Interviewer: What surface does this nanobody cover on its target, an Hpt domain-containing protein from Caldithrix sp.?

Target: METLRIDPKKIEELKELVDEDDPDFLIGLLEDYMDNSEENLKAIRYAIQAKDTVTVVTTAHSLKGASSNIGAVNMTELSGQLEHLGRGQTLEGAVELIDQLEGEFVEVKCELEKETARAGKV

Starting nanobody: QVQLQESGGGLVQAGGSLRLSCAASGNIFGITRMGWYRQAPGKEREFVAGINSRRTYYADSVKGRFTISRDNAKNTVYLQMNSLKPEDTAVYYCAAFNLNVFKFYWGQGTQVTVSS

Predicted complex (target, then binder):
């Protein structure tokens, strides 16, 4: 069974929010997600190295929320696991989770770039 | 939880210029997009300009006359409005969007009046 990285229902919900006077809202939103997620992933890795569990929790929570809102299902799951780990006041396994998150982000970014090109033609 | 403070509105003759400012404060984590909307009496609110991490966006009615910019160190966006027309008369609202919680925040608005 193939699992979609981006839930198409969430993308359709975002398209329904497009104001006719702001036709680039969806494209900008997806660009914001990609840039924000890249920054958040860097911040999480740095926080792991600094043993800063509070920053791990808050940044992973933000990444989870943004990922859920754009339908990035695996990003949502992995960032949720990292948030849960940090709430347990441990960083055992955090490097493995951030490695998985970064790998997933590469794939999600590729898919979203296709979506921004497709939305821009409409 | 996010406060947006607009300034720079006022009365100006057609052909003139104004610069609006909007400073964001409070819990600004997750704010990725800021922009300007306007509402003339008896009309629906309409998009004017927006800015995100990469680019700026403009409504067709203001392209070439208005410029949005941002000072990230001050969490402030600006709207330079040139070649103003009476049709630009409206209350201008600053807006900010937080993707993490999927929420817009709005300022109180600043009046721009362009006289003939």
């Amino acid at each position: 069974m193939e699992t979609l990285r981006i839930d198409p229902k969430k993308i359709e919900e975002l398209k329904e929010l497009v104001d006719e006077d702001d036709p680039d809202f969806l494209i900008g939103l997806l660009e914001d997600y990609m840039d924000n997620s890249e920054e958040n992933l860097k911040a999480i890795r740095y926080a792991i190295q600094a043993k800063d569990t509070v920053t791990v929790v808050t940044t992973a929570h933000s990444l989870k929320g943004a990922s859920s809102n754009i339908g990035a299902v695996n990003m949502t799951e992995l960032s949720g696991q990292l948030e849960h780990l940090g709430r347990g006041q441990t960083l055992e396994g955090a490097v493995e989770l951030i490695d998985q998150l970064e790998g997933e982000f590469v794939e999600v970014k590729c898919e979203l770039e296709k979506e921004t090109a497709r939305a821009g033609k409409v | 939880q996010v406060q947006l403070q607009e300034s720079g509105g006022g009365l100006v003759q057609a052909g003139g210029s104004l610069r609006l400012s909007c400073a964001a404060s409070g819990n600004i984590f997750g704010i990725t997009r800021m922009g300007w909307y306007r509402q003339a009496p008896g009309k629906e609110r309409e998009f004017v300009a927006g800015i995100n991490s990469r680019r700026t966006y403009y409504a067709d009615s203001v392209k070439g006359r208005f410029t949005i910019s941002r000072d990230n160190a001050k969490n402030t966006v600006y709207l330079q409005m040139n070649s103003l027309k009476p049709e630009d008369t409206a209350v201008y609202y600053c807006a900010a969007f937080n993707l993490n919680v999927f929420k817009f925040y709005w300022g109180q608005g600043t009046q721009v009046t362009v006289s003939s």

Designer: A largely helical face, where acidic target residues such as Asp22, Glu31, Asp32 and Asp35 border a hydrophobic patch around Phe25 and Leu29. The structures and binding changes here are all computed, not measured. Numbering runs sequentially along each chain, without an antibody scheme.

Interviewer: What comes of p.Thr32Arg in CDR1 with p.Tyr57Phe in CDR2?

Designer: Predicted binding is improved, making this the running best. Binder Thr32 hydrogen-bonds to target Asp32; the longer arginine reaches target Asn36 and forms a salt bridge with Glu39. Binder Phe57 gives up tyrosine's hydrogen bond to target Glu31 but adds packing on Gly28. Either edit could be responsible.

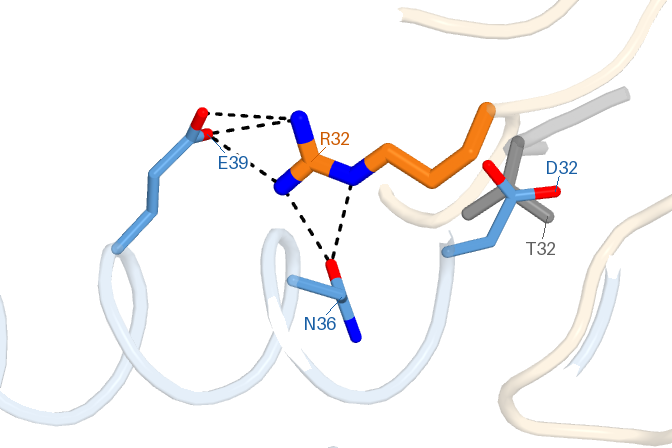
Edit p.Thr32Arg, old side chain gray and new orange, with target Asp32, Asn36 and Glu39 in blue. Dashes in these pictures mark polar contacts in a single prediction; a bond that most other predictions lack is treated as absent in the text.

Interviewer: And p.Arg33Lys, p.Arg55Leu and, in CDR3, p.Leu99Tyr?

Designer: Predicted binding is greatly reduced, and no reliable pose emerges. Leucine cannot keep binder Arg55's salt bridge to target Glu31, and tyrosine may crowd the space by target Leu29 and Ala66.

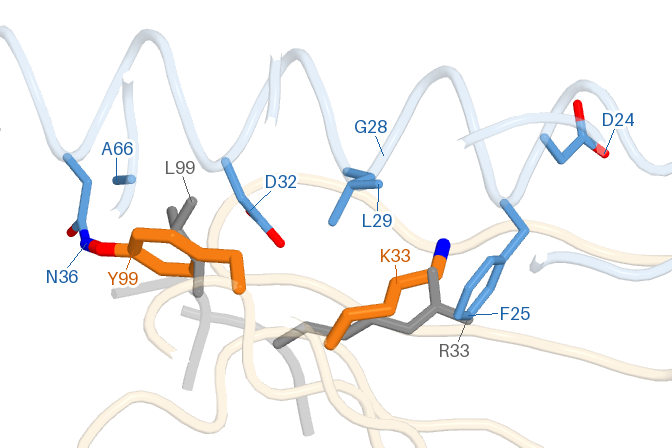
Edits p.Leu99Tyr and p.Arg33Lys with target Phe25, Leu29 and Ala66.

Interviewer: What about p.Arg33Val with p.Asn100Leu?

Designer: They sharply reduce predicted binding. Binder Val33 lies against target Phe25 and Leu29 but loses the salt bridge to Asp22. Binder Leu100 trades a hydrogen bond to target Asn36 for packing on Ala66.

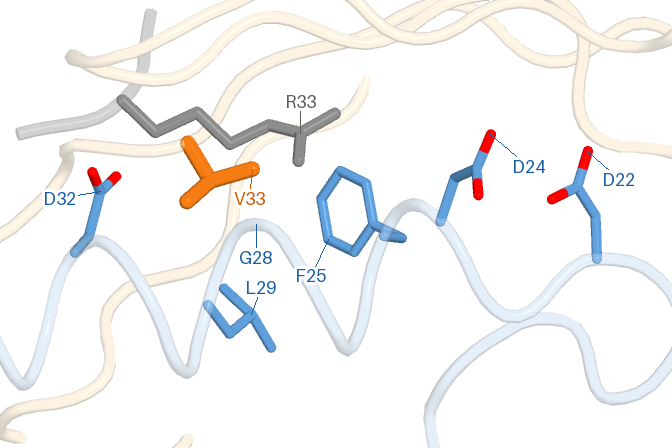
Edit p.Arg33Val with target Asp22, Phe25 and Leu29.

Interviewer: Suppose p.Arg33Lys comes with p.Arg55His and p.Ala59Tyr?

Designer: Again, predicted binding is much reduced. Binder Lys33 still pairs with target Asp22 but leaves Phe25, while binder position 59 only grazes the target. Binder His55, usually uncharged, offers target Glu31 just a hydrogen bond, so lost charge pairing may matter.

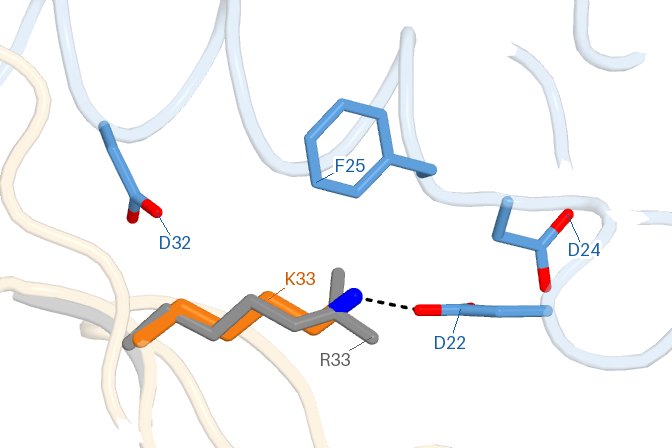
Edit p.Arg33Lys with target Asp22 and Phe25.

Interviewer: How do p.Phe29Arg and p.Ser53Ile fare?

Designer: Predicted binding is essentially unchanged, so the running best stays. Binder position 29 hardly meets the target, and binder Ile53 swaps serine's hydrogen bond to target Asp35 for packing.

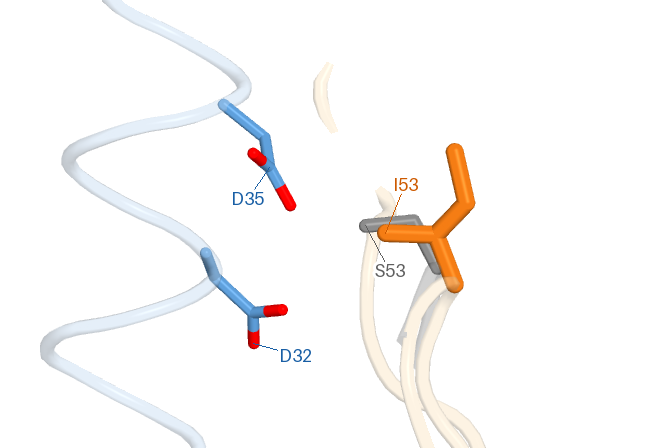
Edit p.Ser53Ile with target Asp32 and Asp35.

Interviewer: Take p.Ile28Leu, p.Asn100Leu and p.Phe104Trp together.

Designer: This design improves predicted binding and becomes the running best. Binder Leu100 drops the hydrogen bond to target Asn36 but covers Ser62 and Ala66, keeping its backbone bond to Asn69. Binder Trp104 offers target Phe25 a larger ring, while binder Leu28 makes no lasting contact. Better hydrophobic burial is plausible, though no edit is isolated.

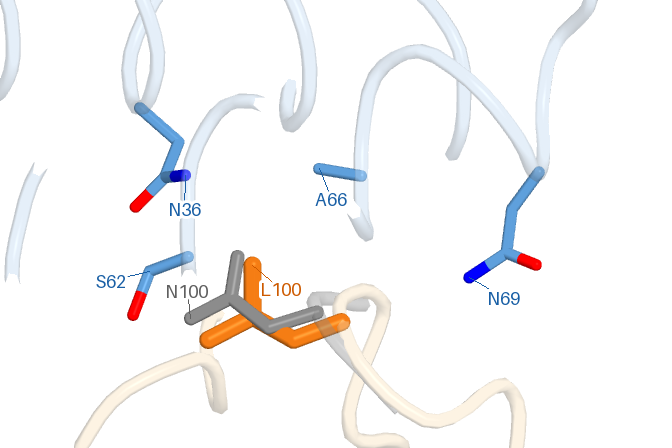
Edit p.Asn100Leu with target Asn36, Ser62, Ala66 and Asn69.

Interviewer: What do p.Ser53His and p.Val101Glu do?

Designer: They leave predicted binding about unchanged and are not kept. Binder His53 loses the hydrogen bond to target Asp35, and binder position 101 loses a glancing contact with target Asn69. Both positions seem peripheral.

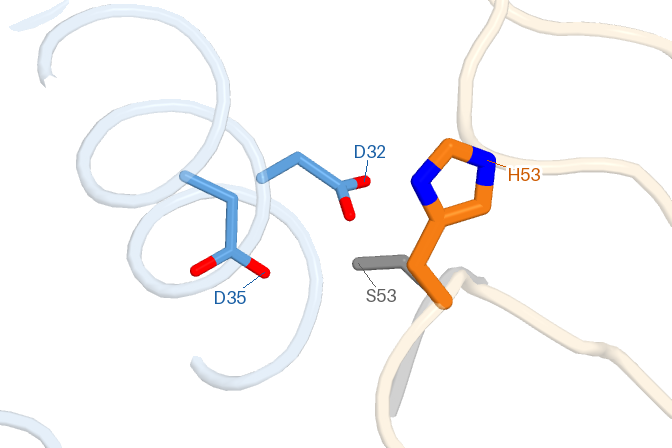
Edit p.Ser53His with target Asp32 and Asp35.

Interviewer: And p.Arg33Leu, p.Phe57Leu and p.Leu100Gly?

Designer: Predicted binding is heavily reduced. The salt bridge to target Asp22 goes, and binder Leu57 misses target Gly28. Binder Gly100, lacking a side chain, only skims target Ser62 and Ala66 and loses the backbone bond to Asn69.

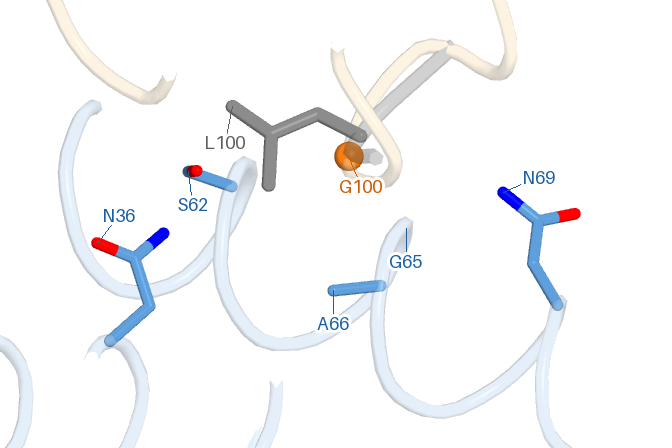
Edit p.Leu100Gly with target Ser62, Ala66 and Asn69.

Interviewer: What happens with p.Phe29Met and p.Ser53Tyr?

Designer: Predicted binding is improved, and both edits join the running best. The contacts don't explain it: the old residues touch target Ser62 and Asp35, whereas neither replacement holds a steady contact. Nearby, binder Arg32 exchanges its hydrogen bond to target Asn36 for packing on Asp35.

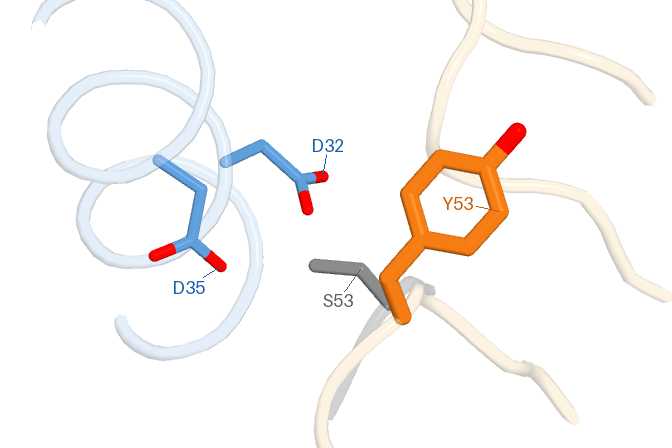
Edit p.Ser53Tyr with target Asp32 and Asp35.

Interviewer: What if the reversal p.Met29Phe accompanies p.Arg33Val?

Designer: Then predicted binding is greatly reduced. Binder Phe29 regains target Ser62, while binder Val33 again exchanges the salt bridge to target Asp22 for packing around Phe25. Their effects can't be separated here.

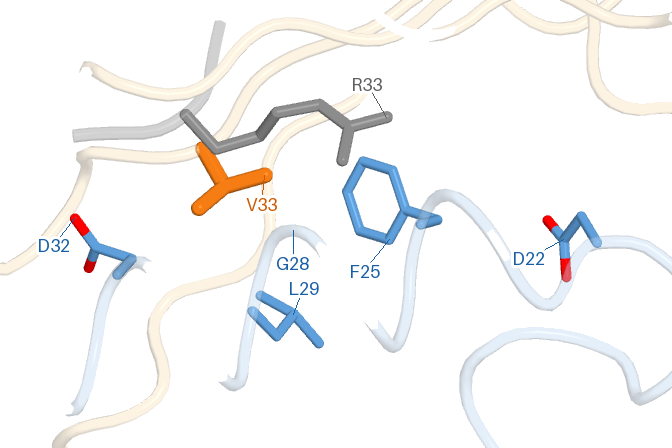
Edit p.Arg33Val with target Asp22, Phe25, Leu29 and Asp32.

Interviewer: How about p.Arg54Asn with p.Arg55Lys in CDR2?

Designer: Predicted binding is severely reduced, with no trustworthy pose. The binder's two arginines pair with target Asp35 and Glu31, respectively. Asparagine removes one charge, and lysine may not reproduce arginine's reach and broad hydrogen bonding.

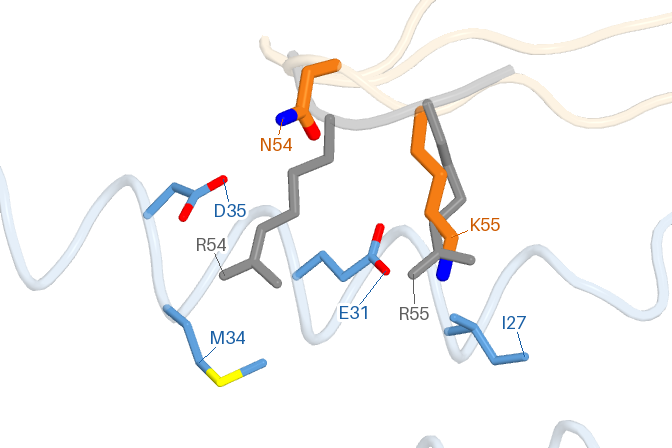
Edits p.Arg54Asn and p.Arg55Lys, laid onto the earlier design's pose, with target Glu31 and Asp35.

Interviewer: Consider p.Arg54Tyr, p.Leu100Ser and p.Phe102Ser.

Designer: That combination strongly reduces predicted binding. Binder Tyr54 touches target Asp35 without a salt bridge. The serines hydrogen-bond to target Ser62 and Asn69, but binder Phe102's packing on target Leu14 and Leu29 disappears. Polar bonds probably compensate poorly for those losses.

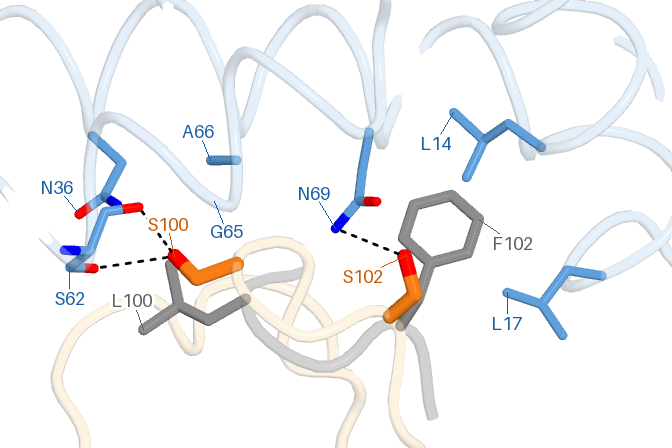
Edits p.Leu100Ser and p.Phe102Ser with target Leu14, Ser62 and Asn69.

Interviewer: And p.Arg33Val paired with p.Phe102Leu?

Designer: Predicted binding is roughly unchanged, so the running best stands. Binder Leu102 stays in hydrophobic company, moving from target Leu14 and Leu29 to Leu17. Binder Val33 loses target Asp22 but packs on Phe25 and Leu29, much as before. That salt bridge thus appears dispensable in some combinations, though the contacts don't show why.

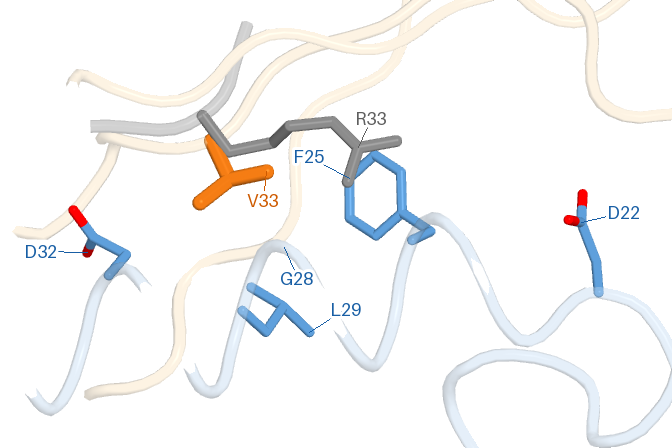
Edit p.Arg33Val with target Asp22, Phe25 and Leu29.

Interviewer: What follows from p.Arg55Gly and p.Phe102Asp?

Designer: Predicted binding is drastically reduced, and the pose is uncertain. Glycine removes the salt bridge to target Glu31, while aspartate brings a charge where phenylalanine meets the target's leucines. Both are plausibly costly.

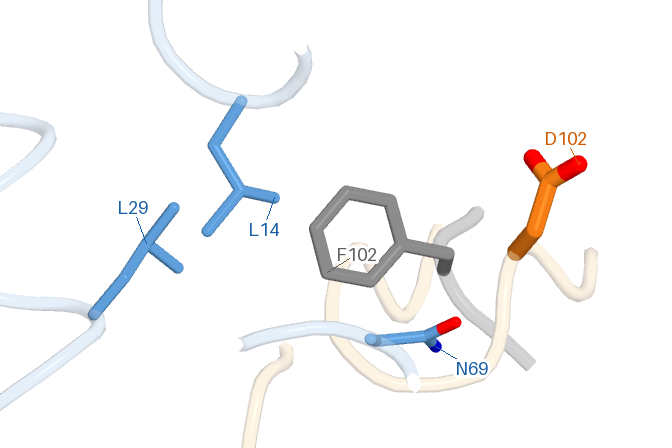
Edit p.Phe102Asp with target Leu14, Leu29 and Asn69.

Interviewer: How does p.Arg54Tyr do with p.Leu99Ile?

Designer: The pair greatly reduces predicted binding. Binder Tyr54 again forfeits the salt bridge to target Asp35. Binder Ile99, branched nearer the backbone, shifts from target Ala66 to Leu29 while keeping its backbone bond to Asn69. I suspect the lost charge, but cannot exclude shape.

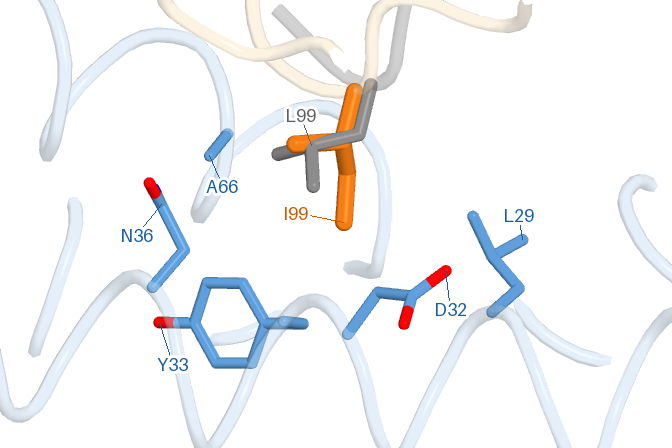
Edit p.Leu99Ile with target Leu29, Asp32 and Ala66.

Interviewer: What about p.Arg32Thr with p.Leu100Asp?

Designer: Predicted binding is reduced, though less steeply. Binder Thr32 recovers its hydrogen bond to target Asp32 but cannot reach Glu39. Binder Asp100 hydrogen-bonds to target Ser62, leaves Ala66, and adds negative charge facing an acidic protein.

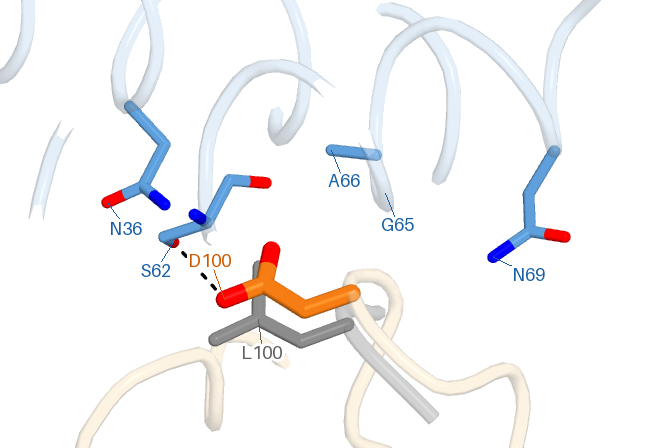
Edit p.Leu100Asp with target Ser62, Ala66 and Asn69.

Interviewer: And p.Arg33Gln, p.Arg54Gln and p.Leu100Tyr?

Designer: Here predicted binding is much reduced. The neutral glutamines surrender the salt bridges to target Asp22 and Asp35, although a hydrogen bond to Asp35 forms. Binder Tyr100 adds hydrogen bonds to target Asn36 and Asn40, apparently without making up the difference.

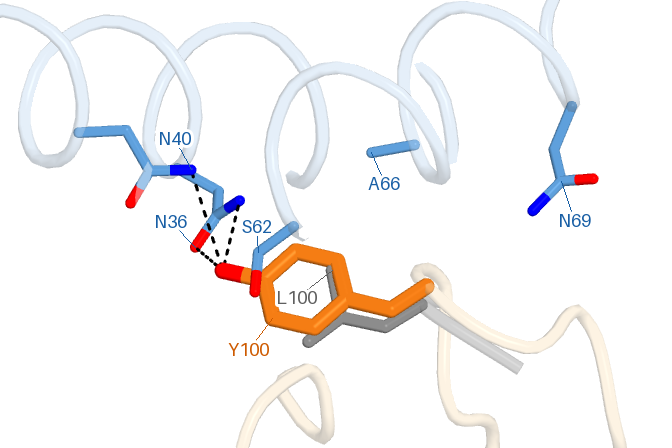
Edit p.Leu100Tyr with target Asn36, Asn40, Ser62 and Ala66.

Interviewer: What does p.Arg32Thr give alongside p.Phe57Asn?

Designer: Predicted binding is sharply reduced. The salt bridge to target Glu39 goes, and binder Asn57 trades packing on target Gly28 for a hydrogen bond to Asp22. Glycine leaves room on a helix that a flat ring probably fills better.

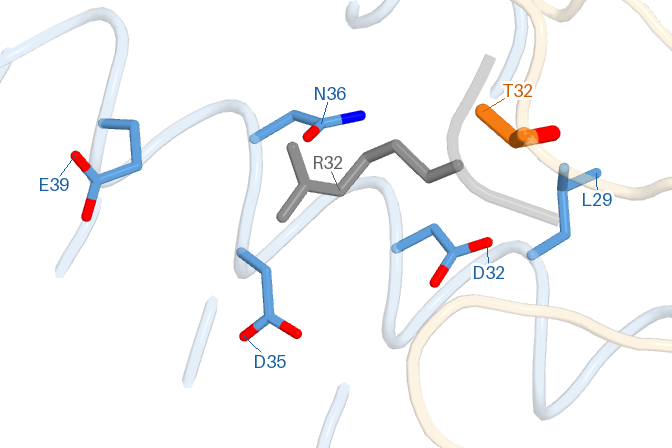
Edit p.Arg32Thr with target Asp32, Asp35, Asn36 and Glu39.

Interviewer: Which design comes out best overall?

Designer: The one carrying p.Ile28Leu, p.Phe29Met, p.Thr32Arg, p.Ser53Tyr, p.Tyr57Phe, p.Asn100Leu and p.Phe104Trp. Its predicted binding is greatly improved over the start, with a confidently modelled interface.

Final nanobody: QVQLQESGGGLVQAGGSLRLSCAASGNLMGIRRMGWYRQAPGKEREFVAGINYRRTFYADSVKGRFTISRDNAKNTVYLQMNSLKPEDTAVYYCAAFNLLVFKWYWGQGTQVTVSS

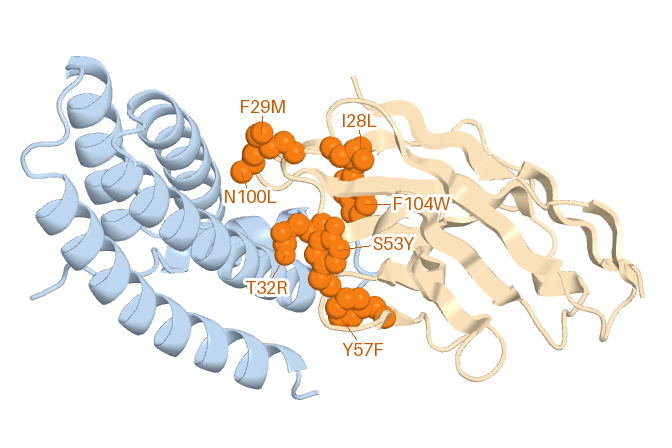
The final complex, target pale blue and binder pale orange, with side chains that differ from the start as orange spheres.

Interviewer: So what does this target want from a binder?

Designer: The predictions favor positive charges around a hydrophobic center. Binder arginines at 32, 54 and 55 meet target Glu39, Asp35 and Glu31. Binder Arg33 pairs with target Asp22, although one combination tolerates valine there.

They also favor nonpolar binder side chains: Phe57 over target Gly28, Phe97 and Trp104 on target Phe25, Leu99 and Leu100 by target Ala66 with backbone bonds to Asn69, and phenylalanine or perhaps leucine at 102 against the target's leucines. Binder positions 29 and 53 accept more variety.

Since edits always come in groups, these preferences are inferences. The predictions argue against stripping the arginines' charge, or putting small, polar or acidic residues at binder positions 57, 100 and 102, even when they add hydrogen bonds.